# Substitutions in a nanobody against a nematode globin

The target is a globin domain-containing protein from nematodes of the group Tylenchina. Its site combines helical surfaces with adjoining loops: one part offers leucines and a tyrosine flanked by charged residues, while another is rich in aspartate and glutamate. All structures and outcomes here come from computation rather than experiment.

Target sequence: MSIFKKLRKPGKESTKAKVPSPEPSLKQLDARMGLQSYRDFYSLKNYWKAVDRKKSEAAYLFFLSYLKQNPDNVKLYPKLKNVDINKISQDTADPGFETMAANYLKLFDDVITAVEETPADCSDACSRLIAVGKIHRAKVSGITATQFQDMEKPFIDTISEILQDRFNDKAENLFRKFFQFCLKYLIEGLNS

Starting nanobody sequence: EVQLVESGGGLVQPGGSLRLSCAASGFFIELFRVKWVRQAPGKGLEWVSEIRPIRGETKYPDSVKGRFTISRDNAKNTLYLQMNSLRPEDTAVYYCAKKRSGSGPGGFDYRGQGTLVTVSS

In silico complex, binder last:
Amino acid sequence: MSIFKKLRKPGKESTKAKVPSPEPSLKQLDARMGLQSYRDFYSLKNYWKAVDRKKSEAAYLFFLSYLKQNPDNVKLYPKLKNVDINKISQDTADPGFETMAANYLKLFDDVITAVEETPADCSDACSRLIAVGKIHRAKVSGITATQFQDMEKPFIDTISEILQDRFNDKAENLFRKFFQFCLKYLIEGLNS
Amino acid sequence: EVQLVESGGGLVQPGGSLRLSCAASGFFIELFRVKWVRQAPGKGLEWVSEIRPIRGETKYPDSVKGRFTISRDNAKNTLYLQMNSLRPEDTAVYYCAKKRSGSGPGGFDYRGQGTLVTVSS
């Protein structure tokens, strides 16, 4: 069973007469995000567009960086039990690695998408992250918050490598705050 | 902490060859874009080669293309520059370089002390 089930968005019974969102410059951002304003989230989203355009490269780089920087974590994941991370650096053919890499990048993308759909109330993004944390507790024997915490440096390193000259102090600050938001709710799910 | 240590420089005649090494520590060399840059006497830094993370695609400016080859050995965490058909204008201090991870626009590349290459009769 994949530990990254597709995130479920709560179904809507009917969508008749839904109130339109305000213009982007007037939107409010849920304080749980830890960003100063919707303008900051909009900047984050624009940086993320560059990452998403290179999503296969970003996914691969992120997950290889995570495993290389934290080699003891490899043993915890059932899909990786026969993976030699040194061979991955020279070959992209391992199905377990490829699946996990894609799922983590998709998780971040899904969270950004969920926040953009309802910026003033990020409850859907929080619920998606909590669900992923619960799945990890159920499927990854021995996992603790450390394994999620270990993803921050690889995440920031990957963004930096994708953005190159566009990666600045503002981008770093926005992505660290975004990661900390994700981490909080992943850990909440892990402990629930 | 990131450390980069260049070696392999020396005096060589025009038309000769030289292989530079850069021992890296504090990061995995295959996960980052790494480069060779050089500084000729009285000049600014000039980019001379780059290798991309993972698959290792390489780039060179026209001034060295076909003569210089960047490579890496991931197991040794070491970057190399093979320099062939050397010319007097290749005389410079050569540095390997990595952008500071997580740094913004004011951030600077890490680099070592450099290794001097002198191409002279």
């Amino acid at each position: 069973m994949s530990i990254f089930k597709k995130l479920r968005k709560p179904g809507k019974e009917s969508t008749k007469a839904k109130v339109p969102s305000p213009e982007p410059s007037l939107k409010q951002l849920d304080a749980r995000m830890g960003l100063q304003s919707y303008r900051d989230f909009y900047s984050l989203k624009n940086y993320w567009k560059a990452v998403d355009r290179k999503k296969s490269e970003a996914a691969y780089l992120f997950f290889l960086s995570y495993l290389k920087q934290n080699p003891d974590n490899v043993k915890l994941y059932p899909k990786l039990k026969n993976v030699d991370i040194n061979k991955i650096s020279q070959d992209t053919a391992d199905p377990g690695f490829e699946t996990m890499a894609a799922n983590y990048l998709k998780l971040f993308d899904d969270v950004i998408t969920a926040v953009e759909e309802t910026p003033a109330d990020c409850s859907d993004a929080c619920s998606r992250l909590i669900a992923v944390g619960k799945i990890h507790r159920a499927k990854v024997s021995g996992i603790t918050a450390t394994q999620f915490q270990d993803m921050e440096k690889p995440f920031i390193d990957t963004i930096s490598e994708i953005l190159q000259d566009r990666f600045n102090d503002k981008a770093e600050n926005l992505f660290r705050k975004f990661f900390q938001f994700c981490l909080k709710y992943l850990i909440e799910g892990l402990n629930s | 902490e990131v450390q980069l240590v260049e070696s392999g420089g020396g005096l060589v005649q025009p038309g000769g060859s030289l292989r530079l090494s850069c021992a890296a520590s504090g990061f995995f060399i295959e996960l980052f874009r790494v480069k060779w840059v050089r500084q000729a006497p009285g000049k600014g830094l000039e980019w001379v080669s780059e290798i991309r993370p993972i698959r290792g695609e390489t780039k060179y400016p026209d001034s060295v293309k076909g003569r210089f080859t960047i490579s890496r050995d991931n197991a040794k965490n070491t970057l190399y520059l093979q320099m062939n058909s050397l010319r007097p204008e290749d005389t410079a201090v050569y540095y390997c370089a990595k952008k500071r991870s997580g740094s913004g626009p004011g951030g600077f590349d890490y680099r070592g002390q450099g290794t001097l290459v002198t191409v002279s009769s």

Numbering is sequential along each chain, not by an antibody scheme. Each step is compared with the parent sequence, meaning the best design up to that point.

## Step 1: Aspartate in place of Phe28, arginine in place of Gly102

This variant's predicted engagement with the target fades. In CDR1, Phe28 rests against the target's Lys68 and Gln69, whereas aspartate only grazes Lys68, and the binder's Glu30 also loses its packing there. In CDR3, arginine adds a salt bridge to target Glu172. The new charge pair may not repay the lost aromatic surface, though the two effects are not separated.

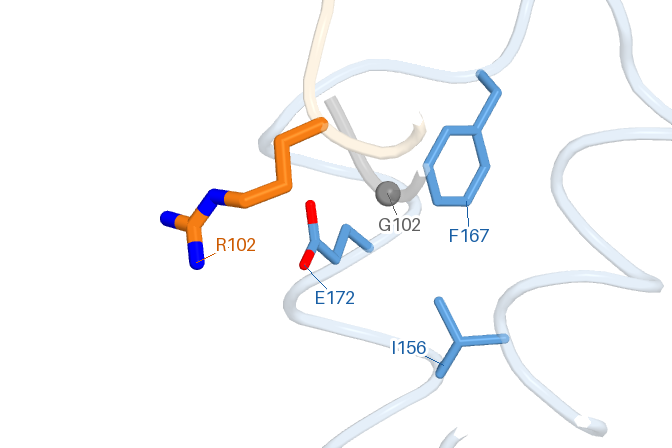
Arginine in place of Gly102 near target Ile156, Phe167 and Glu172, with the old residue gray, the new one orange and the target's residues blue. Each close-up shows one of several predicted models, with close polar atoms joined by dashes; the text follows the consensus of the predictions, so the two can differ.

## Step 2: Asparagine in place of Phe32, tyrosine in place of Gly102

The computed effect on binding is detrimental. Tyrosine reaches further than glycine, lying against target Ile156, Phe167 and Glu172 and hydrogen bonding to Arg176. Asparagine, however, gives up most of Phe32's contact with target Asp157 and Glu161. That CDR1 ring plausibly matters more than the additions in CDR3.

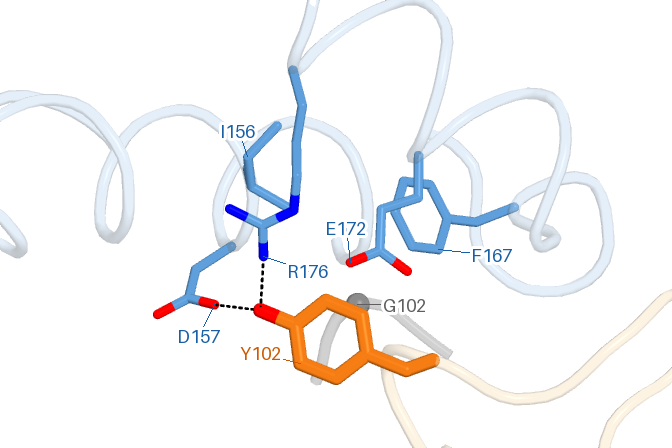
Tyrosine in place of Gly102, with target Ile156, Asp157, Phe167, Glu172 and Arg176.

## Step 3: Aspartate in place of Pro105

Following this substitution, the nanobody is expected to bind about as tightly as the parent sequence. The CDR3 proline only brushes target Asn168 and Asp169, and aspartate finds no lasting partner, so little seems at stake. Proline stays.

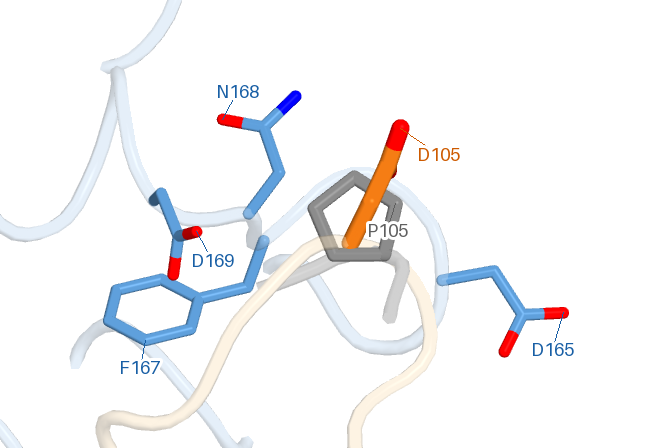
Aspartate in place of Pro105, with target Asp165, Phe167, Asn168 and Asp169.

## Step 4: Leucine in place of Arg55, histidine in place of Gly104

With these substitutions, the modelled interaction is undermined. Leucine in CDR2 gains contact with target Gln90, but histidine loses the backbone hydrogen bond that Gly104 makes to target Asp169. Glycine allows backbone shapes that other residues resist, and CDR3 may need one here.

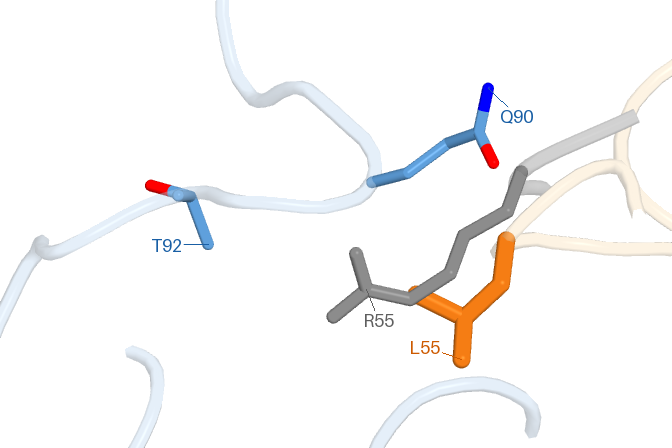
Leucine in place of Arg55, with target Gln90 and Thr92.

## Step 5: Histidine in place of Ser101

This substitution is flagged as probably tighter than the parent sequence in the prediction. Serine offers a hydrogen bond to target Asp157. Histidine keeps it and also lays its ring against target Ile156, Asp157, Ser160 and Phe167, apparently filling space that serine leaves empty. His101 is carried forward.

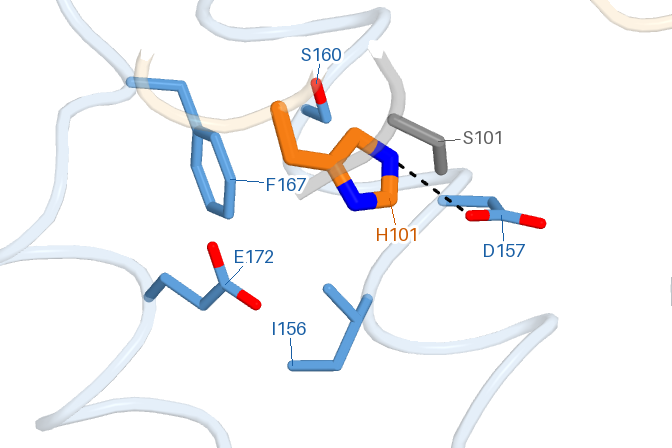
Histidine in place of Ser101, with target Ile156, Asp157, Ser160 and Phe167.

## Step 6: Asparagine in place of Arg33

The predicted verdict is an equivalent binder. Both residues hydrogen bond to target Gln164 and, through the CDR1 backbone, to target Glu161. A positive charge thus seems dispensable here despite the acidic surroundings. Arg33 stays.

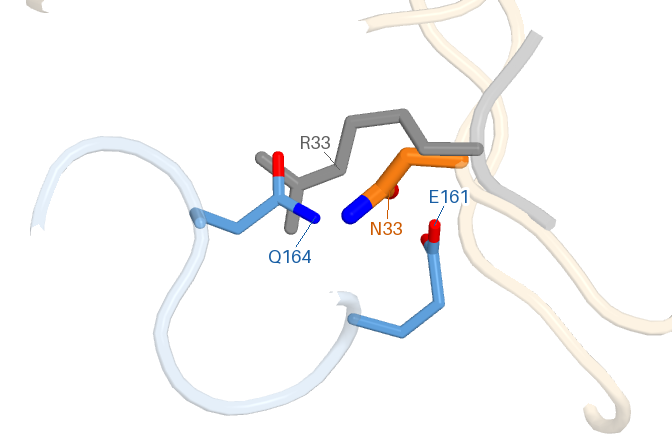
Asparagine in place of Arg33, with target Glu161 and Gln164.

## Step 7: Aspartate in place of Glu30, lysine in place of Arg33

This variant's computed engagement remains steady. Aspartate preserves the salt bridge to target Lys68, and lysine preserves the hydrogen bonds to target Glu161 and Gln164. Each loses some close packing, at little apparent cost. Neither is kept.

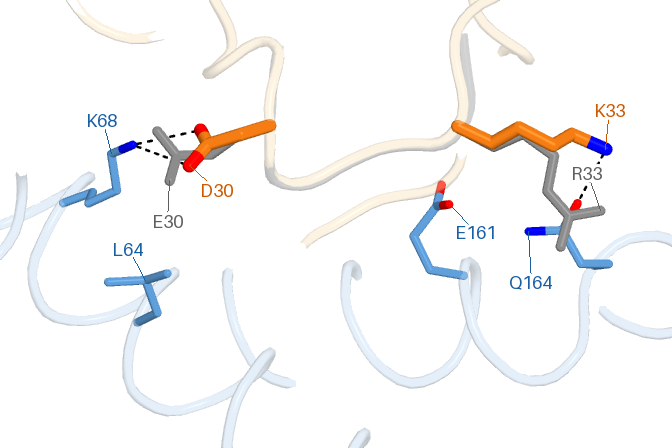
Aspartate in place of Glu30 and lysine in place of Arg33, with target Leu64, Lys68, Glu161 and Gln164.

## Step 8: Methionine in place of Phe32, proline in place of Lys99

The effect on predicted binding is unfavorable. Methionine fails to reproduce the ring's contact with target Asp157 and Glu161, and proline removes the salt bridge that Lys99 now makes to target Asp165. New salt bridges from the binder's Arg33 and Arg52 to target Glu161 evidently do not compensate. Either substitution could be responsible, and proline may also constrain the base of CDR3.

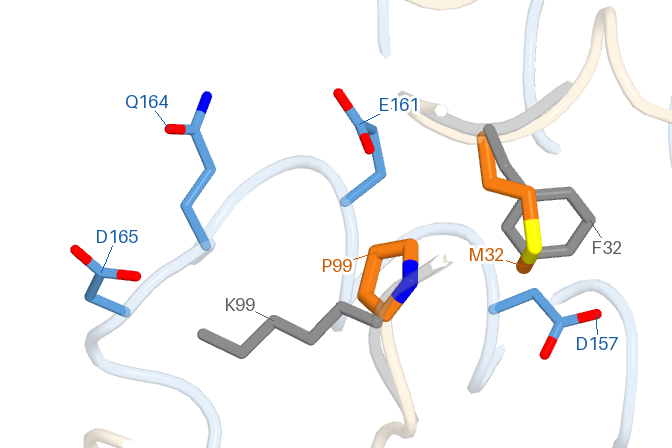
Methionine in place of Phe32 and proline in place of Lys99, with target Asp157, Glu161, Gln164 and Asp165.

## Step 9: Tyrosine in place of Arg33, valine in place of Ile54

Following these substitutions, the nanobody is expected to bind more tightly. Tyrosine loses the hydrogen bond to target Gln164 but keeps the backbone bond to Glu161 and spreads its ring across both residues. In CDR2, valine meets target Tyr60, where isoleucine in the parent sequence meets Leu61 and Gln90. Neither can be credited alone, and both are carried forward.

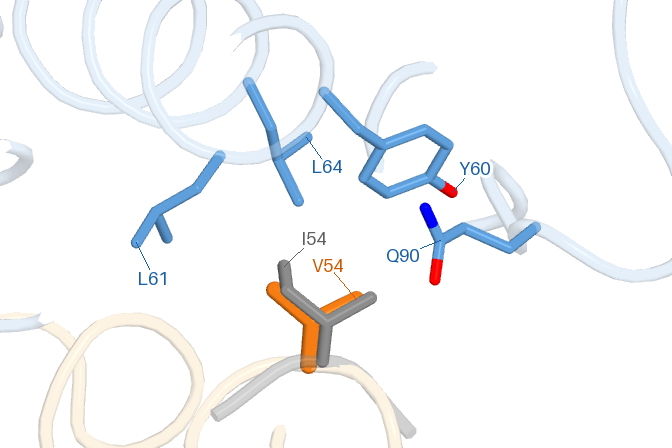
Valine in place of Ile54, with target Tyr60, Leu61, Leu64 and Gln90.

## Step 10: Tyrosine in place of Phe32, leucine in place of Tyr33

The computed verdict is an impaired binder. Tyr32 retains the phenylalanine's contacts and adds a hydrogen bond to target Asp157. Leu33 keeps only the backbone bond to target Glu161, and the binder's Arg55 loses a hydrogen bond to target Gln90. Lost ring contact at position 33 is a plausible cause, though a cost from the new hydroxyl cannot be excluded.

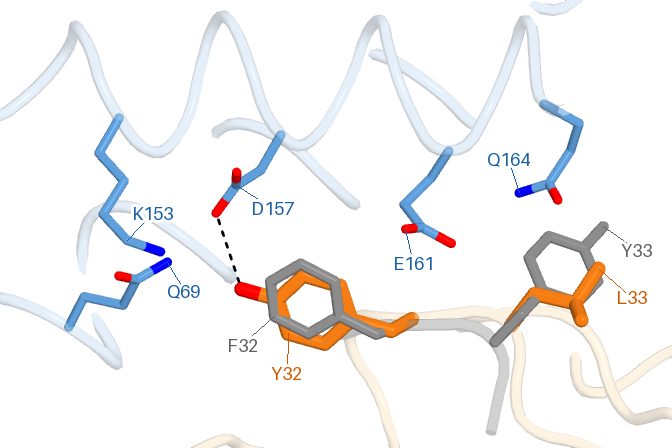
Tyrosine in place of Phe32 and leucine in place of Tyr33, with target Asp157, Glu161 and Gln164.

## Step 11: Histidine in place of Tyr33

This variant's predicted engagement intensifies. Histidine keeps the backbone bond to target Glu161, stays against Gln164 and adds side-chain hydrogen bonds to both. A compact ring able to donate and accept hydrogen bonds seems to suit this polar pair, even though the bond from binder Arg55 to target Gln90 is lost. His33 joins the parent sequence.

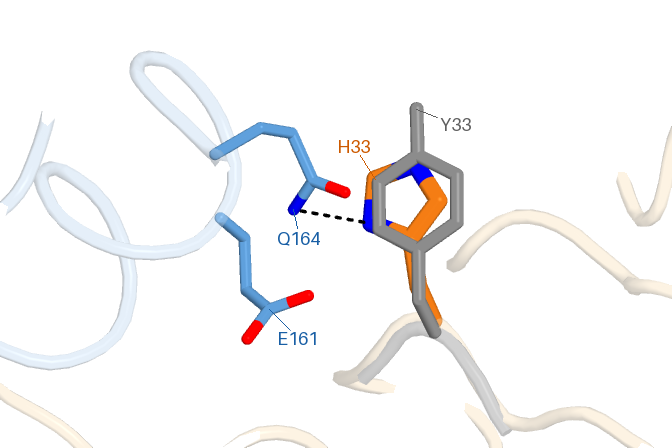
Histidine in place of Tyr33, with target Glu161 and Gln164.

## Step 12: Lysine in place of His33

Due to this substitution, the modelled interaction is weakened. Lysine holds the backbone bond to target Glu161 and a hydrogen bond to Gln164, but lacks histidine's side-chain bond to the former and snug fit against the latter. Well-placed polar atoms appear to count for more than a charge on a flexible chain.

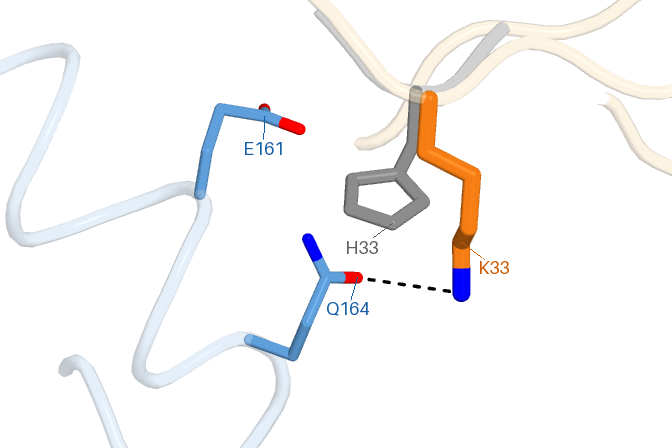
Lysine in place of His33, with target Glu161 and Gln164.

## Step 13: Tryptophan in place of Leu31

The prediction flags this variant as probably far looser than the parent sequence. Leu31 in CDR1 nestles among Leu61, Leu64 and Ser65 on a target helix. With tryptophan, the nanobody cannot be placed reliably on the target, so there are no new contacts to interpret. The large indole ring may simply not fit.

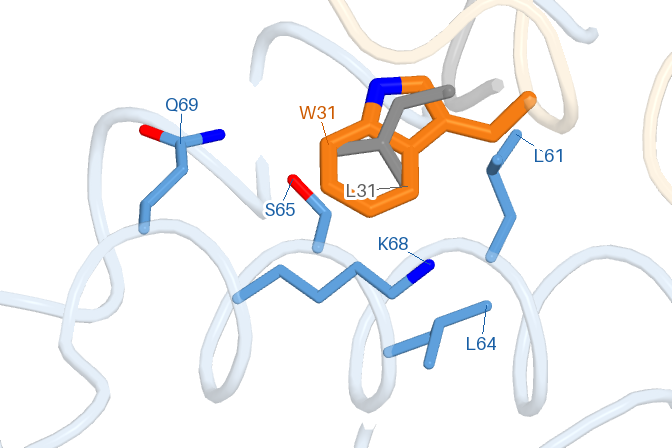
Tryptophan in place of Leu31, with target Leu61, Leu64, Ser65, Lys68 and Gln69.

## Step 14: Aspartate in place of Gly102, arginine in place of Ser103

The verdict is a binder predicted to match the parent sequence. The original CDR3 residues only skim the target around Phe167. Aspartate remains at the fringe of target Asp169 and Glu172, and arginine makes no persistent contact, so both charges probably stay largely in water. Neither is kept.

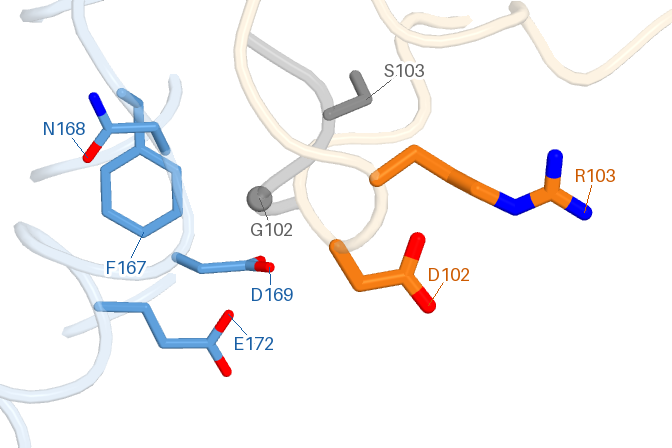
Aspartate in place of Gly102 and arginine in place of Ser103, with target Phe167, Asn168, Asp169 and Glu172.

## Step 15: Leucine in place of Val54, arginine in place of Lys99

This variant's computed engagement strengthens. Valine now scarcely reaches the target, whereas the longer leucine settles against its Leu61 and Gln90. Arginine trades lysine's salt bridge to target Asp165 for one to Glu161, hydrogen bonds to the backbone and side chain of target Ser160, and lies along Gln164. Its broad guanidinium group can serve several partners at once. Either substitution may contribute, and both are carried forward.

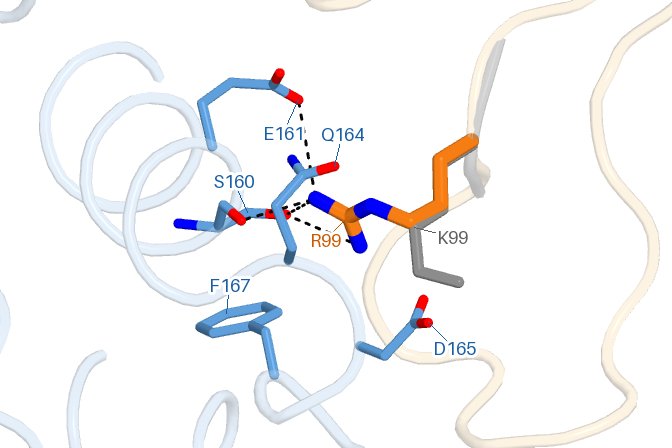
Arginine in place of Lys99, with target Ser160, Glu161, Gln164 and Asp165.

## Step 16: Methionine in place of His101

The predicted effect on binding is neutral. Methionine covers target Ile156, Ser160 and Phe167 as histidine does, and also reaches Asp157. This suggests that histidine's advantage over serine comes mainly from filling space. His101 stays.

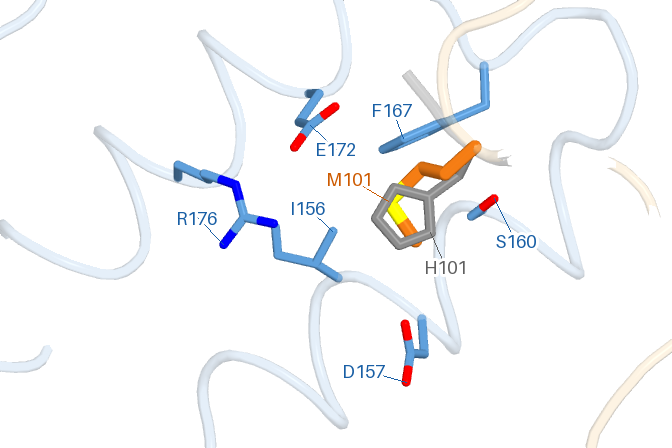
Methionine in place of His101, with target Ile156, Asp157, Ser160 and Phe167.

## Step 17: Threonine in place of Val34, arginine in place of His101

Following these substitutions, the nanobody is expected to bind about as tightly as before. Neither residue at position 34 engages the target. Arginine keeps contact with target Ile156 and Phe167 and forms a salt bridge to Asp157, but sits near the target's Arg176, where repulsion may offset the gain. Neither is kept.

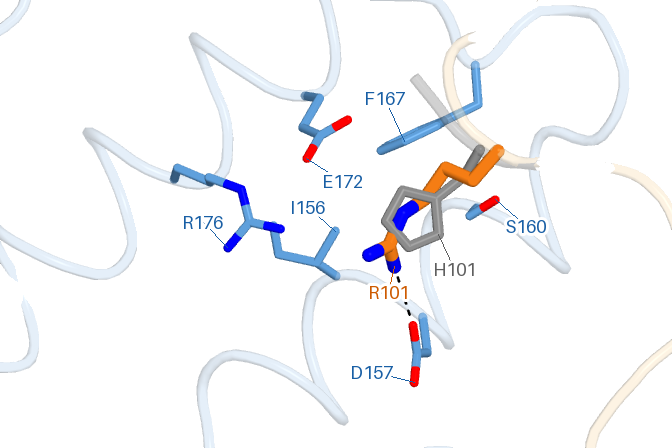
Arginine in place of His101, with target Ile156, Asp157, Phe167 and Arg176.

## The resulting design

The best design overall is that of step 15, which differs from the start by His33, Leu54, Arg99 and His101. Its predicted binding is far better than the starting nanobody's, and its interface is modelled with confidence.

Final sequence: EVQLVESGGGLVQPGGSLRLSCAASGFFIELFHVKWVRQAPGKGLEWVSEIRPLRGETKYPDSVKGRFTISRDNAKNTLYLQMNSLRPEDTAVYYCAKRRHGSGPGGFDYRGQGTLVTVSS

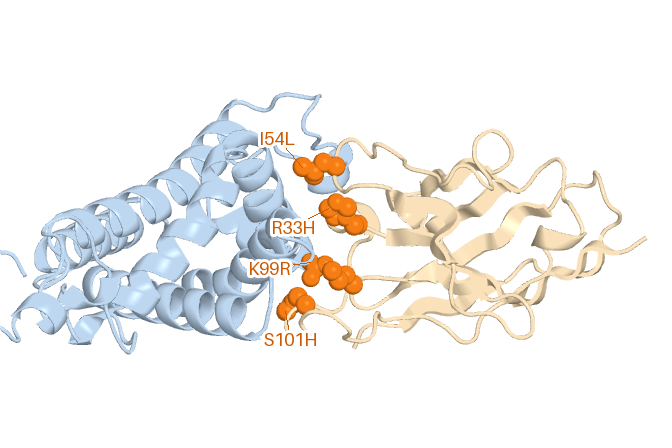
The whole final complex, with the target pale blue, the binder pale orange and the side chains that differ from the start as orange spheres.

## What this target wants from a binder

Along the target's Leu61 to Gln69, the predictions favor fitted hydrophobic side chains: the binder's Leu31 and Leu54 by the leucine patch, and Phe28 against target Lys68 and Gln69. Either acidic residue at binder position 30 can pair with that lysine. Nearby, the binder's Arg52 and Arg55 form salt bridges to target Glu57 and Asp91, although no step isolates their value.

On the acidic part of the site, the predictions favor shape and hydrogen bonding over positive charge alone. That means Phe32 against target Asp157 and Glu161, His33 bonding to target Glu161 and Gln164, and Arg99 spanning target Ser160, Glu161 and Gln164. Binder position 101 does best with a side chain large enough to cover target Ile156 and Phe167, such as histidine or methionine.

The predictions argue most strongly against tryptophan at binder position 31, and also disfavor lysine in place of His33. Paired substitutions suggest caution about removing the rings at 28 and 32, replacing Gly104, or putting leucine at 33 or proline at 99. Charges added at the loosely engaged positions 102, 103 and 105 bring no predicted benefit in the variants tried.